Antibody substitutions against a YcfA family protein from the Microgenomates group

The site posed a problem of mixed charge: acidic and basic side chains lay close together on helices, strands and loops, with little hydrophobic surface between them. A charged binder residue could therefore meet a partner, a like charge, or both. All structures and binding outcomes here were computed, and experiments might show something different.

Target sequence: MGKLSNIRTANAVKAFEEAGFVKISQVGSHIKMRRTTQESKVQTIIIPNHKTLKEGTLRNGILRPIFMTTKEFIDLLER

Starting antibody Fv: VH: QVQLQQPGSELVRPGASVKLSCKASGYTLRFPRIHWVKQRPGQGLEWIGNIVAITGQTNYNEKFKRKATLTVDTSSNTAYMELSSLTSEDSAVYFCTVRKLAYWGQGTSVTVSS VL: DVVMTQTPLSLPVSLGDQASISCRSSQSVLDSNGDNLFHWYLQKPGQSPKLLIYKASNRDSGVPDRFSGSGSGTDFTLKISRVEAEDLGVYFCSQRLKYPVTFGGGTKLEIK

Modelled complex:
């Protein structure tokens, strides 16, 4: 489904900040973000620093590892 | 479609506490910030604070830091705000809102009466 | 706290008039990405606030094109090109760049 196509990286970063992530570093081609859950689990995501995110990277590299569904991510996006 | 269900009214006594609920449907409360806003009759809007359920992180307006306690029960998809040590100044409508204050519940009218 | 100052406090109109509402913030609400984290709401009697304009100039879904928002930084304007009965109520501006989130005092749009 095309719901995750053409997502701007800046908007994805804002969506993850909404979900409690903070930027830890931004080095060249990657943005590292981290949050600590109430169960004391540390979650780290790595976001390619391109203008837009490839759908496969977003779905498989970021959302799936943190157990965030496509709908939950879309609900976090700015309009 | 997103719905935020809040009880219509609560009648409470001065000095007591009340726990207001905000049940979401069509929207999962685990990840987003859930905000609460106060509106006294004929007056403006005051932001109380927000919570992110998965981290437990809260941000409170300093004015409400000793008045309000925000929680979320993710299993029931319900956000809560407890108001303590109630006075007549707490009589107001209280809204929950999500999507960066874009979508609002219908509000709960709290009346503090002796 | 970022103080949001709306003018006028009351705006009597005839149906079909153009209406203009001003909101000034005590600090810039422009974020580092160039977005104004500034919004307009309409609250009708007995209802919750409804989002009209987000990020200063973008109409929310279903908002008629007779509503337009403009401005950046600290000075913002909401215009209604032809007021209809359904537009009556209290308009609030808000900013969410800095905590606490703050709202303007409201502008009551009402019939003369």

H: and L: mark the antibody's heavy and light chains, and residues without a prefix belong to the target. Numbering is sequential along each chain.

Variant 1. H:R99->N replaced a CDR-H3 arginine that sat close to the target's C-terminal R79. The substitution appeared beneficial to predicted binding and was carried into the working design. The asparagine hydrogen-bonded to R79 and the D75 backbone, while H:A102 and L:L51 gained contact with R79. Relief of repulsion between the two arginines was the likely reason.

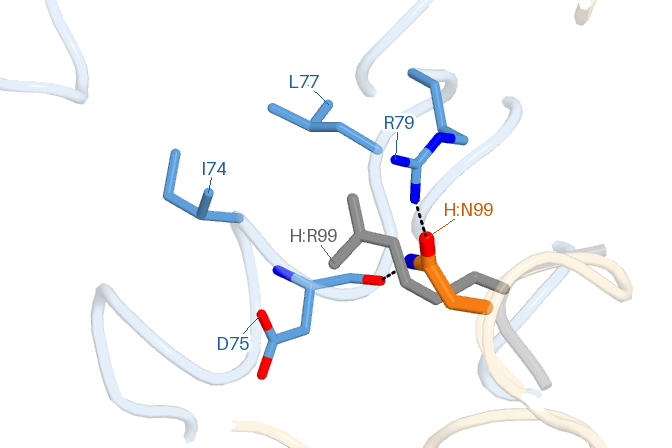
H:R99->N near I74, D75, L77 and R79, with the old side chain in gray, the new in orange and target residues in blue. Throughout, dashed lines are the polar contacts of just the one model drawn; a bond that most other predictions lack is treated as absent in the text.

Variant 2. L:Y54->F removed the hydroxyl from a framework tyrosine that rested against R79. The variant's predicted affinity was about that of the working design, which was retained. Phenylalanine made the same contact, suggesting that the ring was enough.

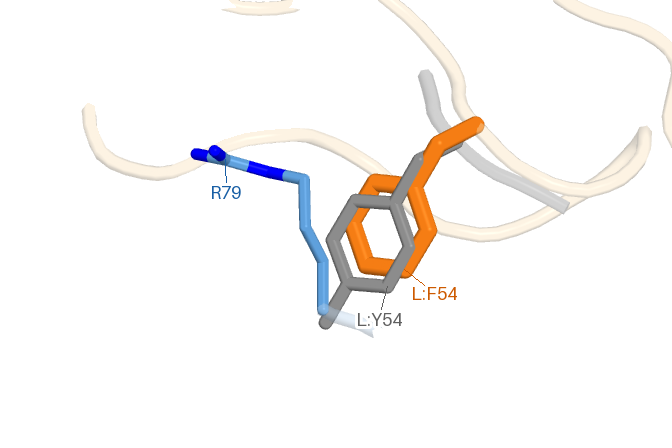
L:Y54->F beside R79.

Variant 3. L:N33->D put a negative charge in CDR-L1, where the asparagine had only grazed A10 and K14. Modelled binding moved in neither direction, and the substitution was not kept. The aspartate formed a salt bridge with K14, but H:K100 lost a hydrogen bond to the L77 backbone. An exposed ion pair may barely repay the cost of shedding water.

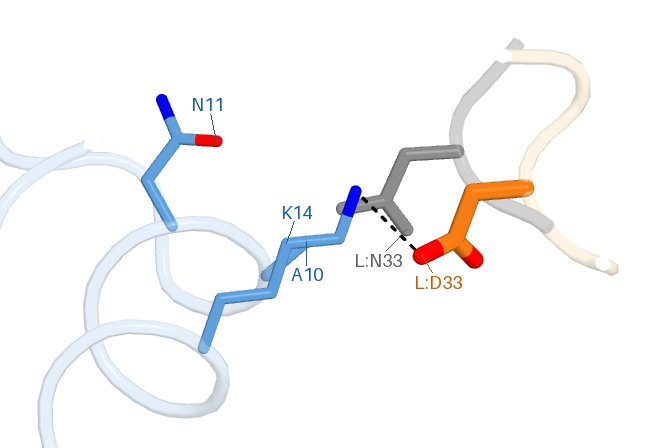
L:N33->D with A10, N11 and K14.

Variant 4. H:N99->H replaced the asparagine bonded to R79 and the D75 backbone. For this variant, predicted binding was steady, so asparagine stayed. Histidine preserved both hydrogen bonds and lay against both residues, while L:D31 lost its salt bridge to K14. Being mostly uncharged, histidine probably filled the same role.

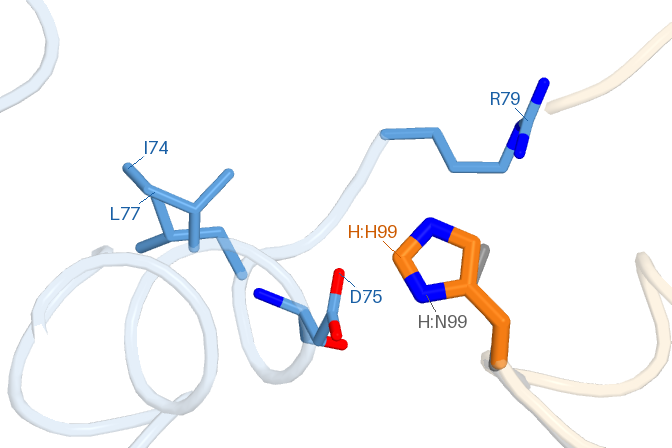
H:N99->H with I74, D75, L77 and R79.

Variant 5. L:D60->S removed a CDR-L2 aspartate that formed a salt bridge with R79. It appeared inconsequential for computed binding and was set aside. Serine made no lasting target contact, and H:A102 and L:L51 also lost touch with R79. That salt bridge apparently contributed little on balance.

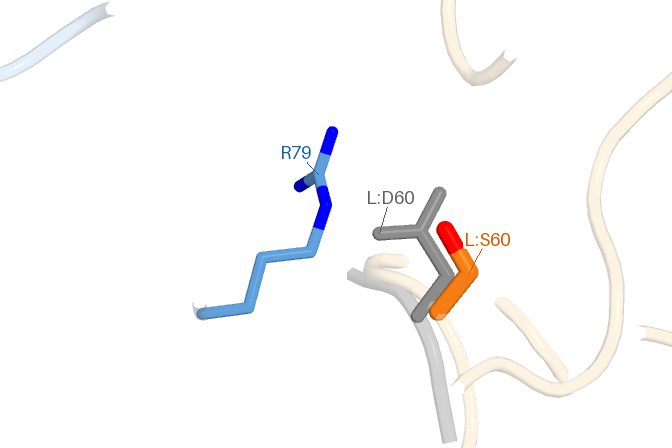
L:D60->S and R79.

Variant 6. H:T55->Y enlarged a CDR-H2 threonine that leaned on R35. Predicted affinity was far lower than that of the working design, and the variant was dropped. Tyrosine touched both R35 and T37, and a few contacts appeared elsewhere, although H:K100 lost its bond to L77. The contacts did not explain so large a loss; the ring may have been too bulky beside this strand.

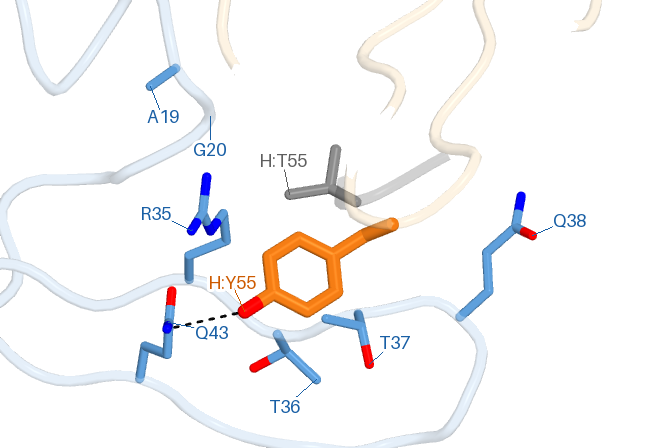
H:T55->Y with nearby target residues including R35, T36, T37 and Q38.

Variant 7. H:P32->H replaced a CDR-H1 proline that just brushed E18 and L76. The model showed no real shift in binding, and proline remained. Histidine settled against D75 and L76, but H:G26, H:Y27 and H:T28 lost their contacts with K71, D75 and E72, respectively. Gains and losses along the loop may have cancelled.

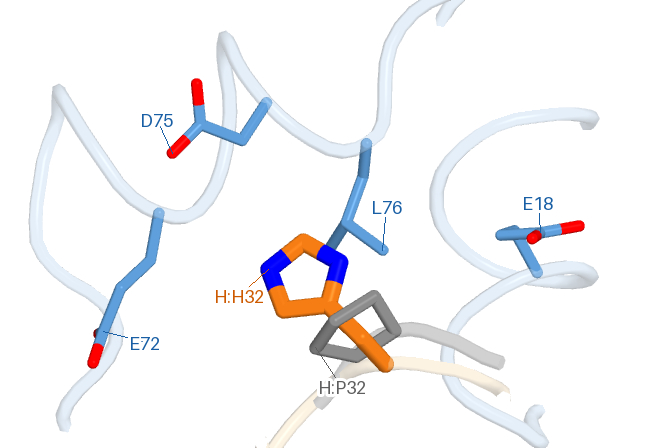
H:P32->H with E18, E72, D75 and L76.

Variant 8. H:N99->K exchanged the asparagine bonded to D75 and R79 for a long, basic side chain. For this variant, predicted binding was lower, and it was discarded. Lysine made neither hydrogen bond and only skimmed I74, D75, L77 and R79; H:A102 and L:L51 lost their R79 contacts. As with the original arginine, positive charge near R79 was the likely problem.

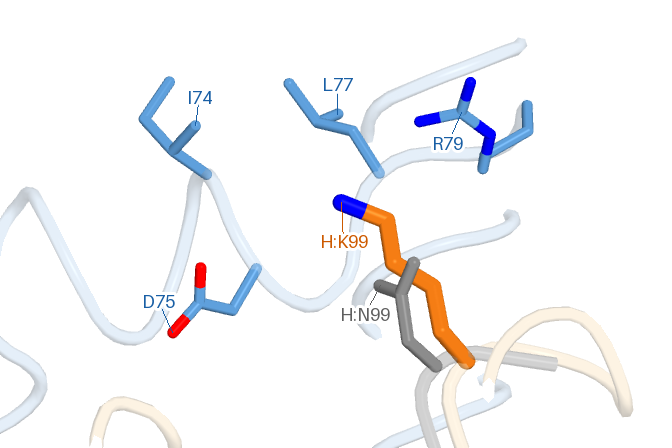
H:N99->K with I74, D75, L77 and R79.

Variant 9. H:K100->V shortened a CDR-H3 lysine that lay against E18 and E78 and hydrogen-bonded to the backbones of L76 and L77. It appeared to make little difference to predicted binding and was not adopted. Valine scarcely reached either glutamate, and H:R33 lost its salt bridge to E18. H:N99 traded its R79 bond for one to the L77 backbone, perhaps partly compensating.

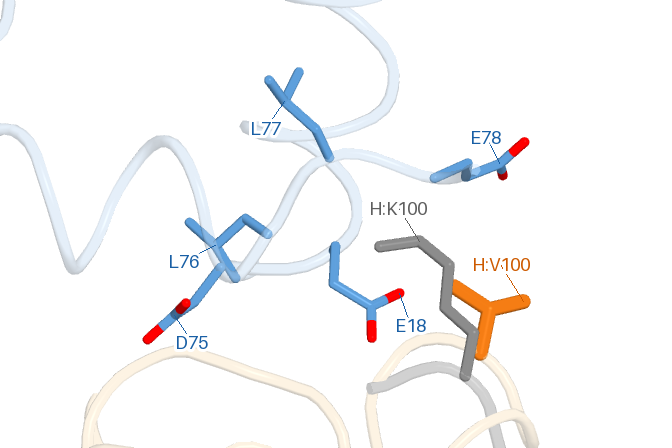
H:K100->V with E18, D75, L76, L77 and E78.

Variant 10. H:Y27->P replaced a CDR-H1 tyrosine that rested on D75 and hydrogen-bonded to its backbone. The variant's modelled affinity was higher, and it became the working design. Proline itself had no stable target contact. The pose shifted: H:G26, H:T28 and H:R30 lost contacts with K71, E72 and F67, while H:P32 reached L76 and H:V52 reached G20. These exchanges offered no clear explanation, though proline may have restrained the loop in a useful shape.

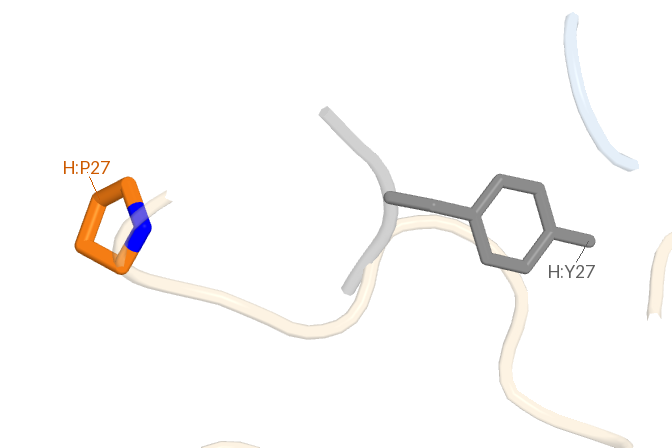
H:Y27->P, with the old binder laid onto the new pose and no target residue near enough to draw.

Variant 11. L:A56->G removed the methyl group from a CDR-L2 alanine with no regular target contact. Predicted binding went neither up nor down, and alanine was retained. Glycine made no contact either, so the position probably had little bearing on the interface.

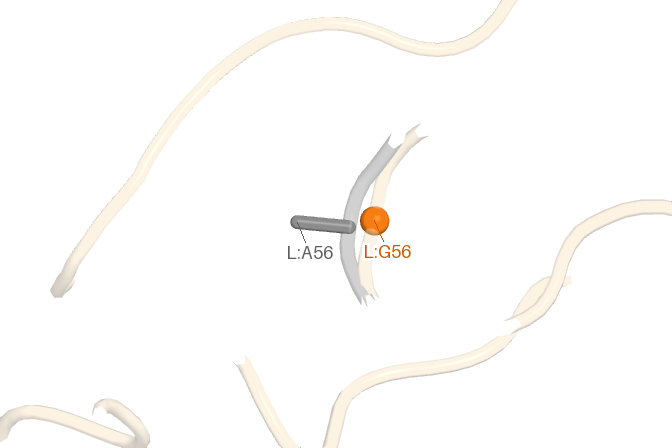
L:A56->G, with no target residue near enough to draw.

Variant 12. H:F31->N replaced a CDR-H1 phenylalanine that, in the working design, lay against D75. For this variant, computed binding was higher, and the substitution was carried forward. Asparagine hydrogen-bonded to R35 and E72 and touched M68. H:V52 gained contact with A19, and H:R30 no longer sat close to the like-charged K71. An amide can both donate and accept hydrogen bonds, which probably suited these oppositely charged neighbours better than a nonpolar ring.

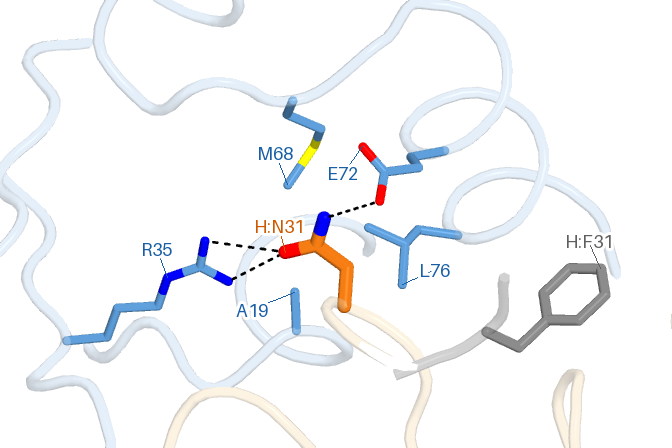
H:F31->N with A19, R35, M68, E72 and L76, the old binder laid onto the new pose.

Variant 13. H:Y103->M replaced a CDR-H3 tyrosine hydrogen-bonded to R79. It appeared neutral for predicted binding and was left out. Methionine had no persistent target contact, while H:R30 gained a salt bridge to E72. The tyrosine's bond was either minor or offset by that gain.

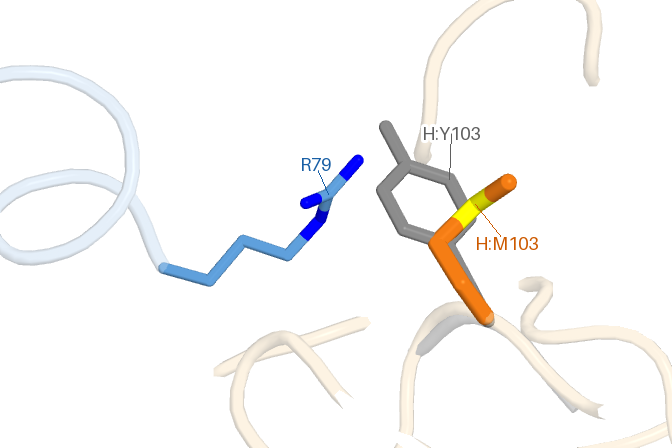
H:Y103->M and R79.

Variant 14. H:N99->Q lengthened the asparagine, which by then only lightly touched D75 and R79. Expected affinity matched that of the working design, which stayed unchanged. Glutamine hydrogen-bonded to both residues. Since these bonds brought no gain, avoiding positive charge probably mattered more here than any particular contact.

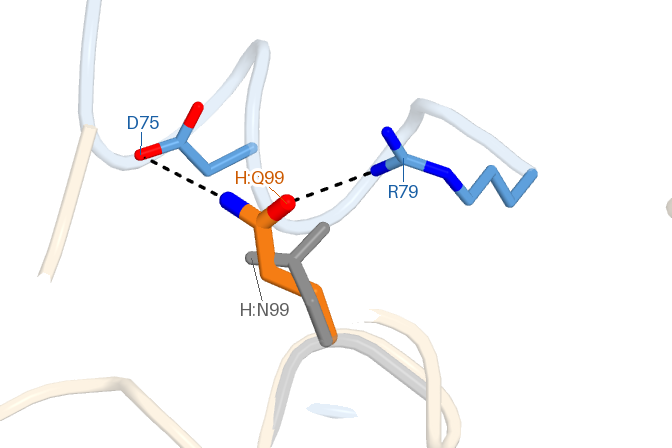
H:N99->Q with D75 and R79.

Variant 15. H:R33->F replaced a CDR-H1 arginine that formed a salt bridge with E18 and hydrogen-bonded to the backbones of E17 and E18. Predicted binding fell sharply, and the variant was not kept. Phenylalanine merely rested on E18. H:V52 lost contact with A19 and G20, and framework H:V72 lost a backbone hydrogen bond to Q38. The arginine probably anchored this region through its whole polar network, since variant 9 had tolerated losing the salt bridge.

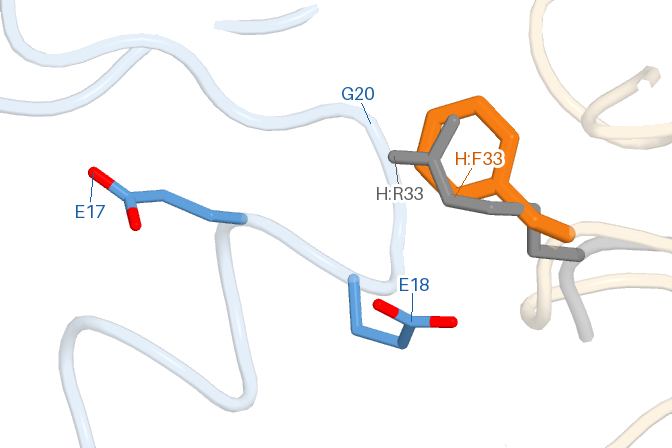
H:R33->F with E17, E18 and G20.

The best design was variant 12, carrying H:Y27->P/H:F31->N/H:R99->N. It was predicted to bind far better than the starting antibody, with a confidently modelled interface.

Final sequence: VH: QVQLQQPGSELVRPGASVKLSCKASGPTLRNPRIHWVKQRPGQGLEWIGNIVAITGQTNYNEKFKRKATLTVDTSSNTAYMELSSLTSEDSAVYFCTVNKLAYWGQGTSVTVSS VL: DVVMTQTPLSLPVSLGDQASISCRSSQSVLDSNGDNLFHWYLQKPGQSPKLLIYKASNRDSGVPDRFSGSGSGTDFTLKISRVEAEDLGVYFCSQRLKYPVTFGGGTKLEIK

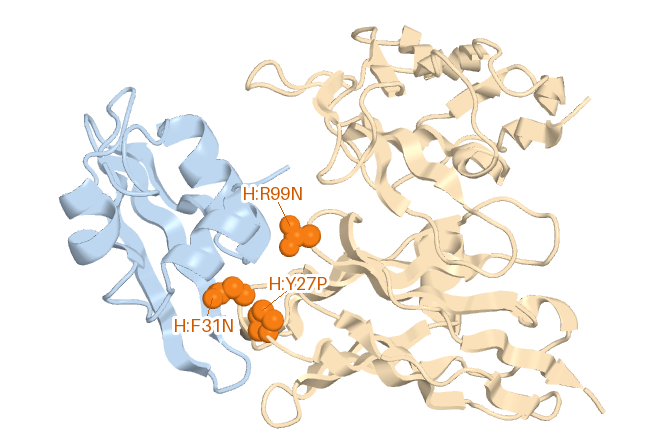
The final complex, with the target in pale blue, the binder in pale orange and side chains differing from the start as orange spheres.

The predictions favored an interface carried largely by the heavy chain: arginine at H:33 against E17 and E18, a small amide at H:31 between R35 and E72, and proline at H:27. Near R79, they favored an uncharged polar side chain at H:99, with asparagine, histidine and glutamine comparable. CDR-H2 lay along R35 to Q38, where the compact threonine at H:55 was preferred. The substitutions to avoid were arginine or lysine at H:99 and the aromatic rings tried at H:33 and H:55. Adding a light-chain salt bridge to K14, or removing one to R79, made little predicted difference.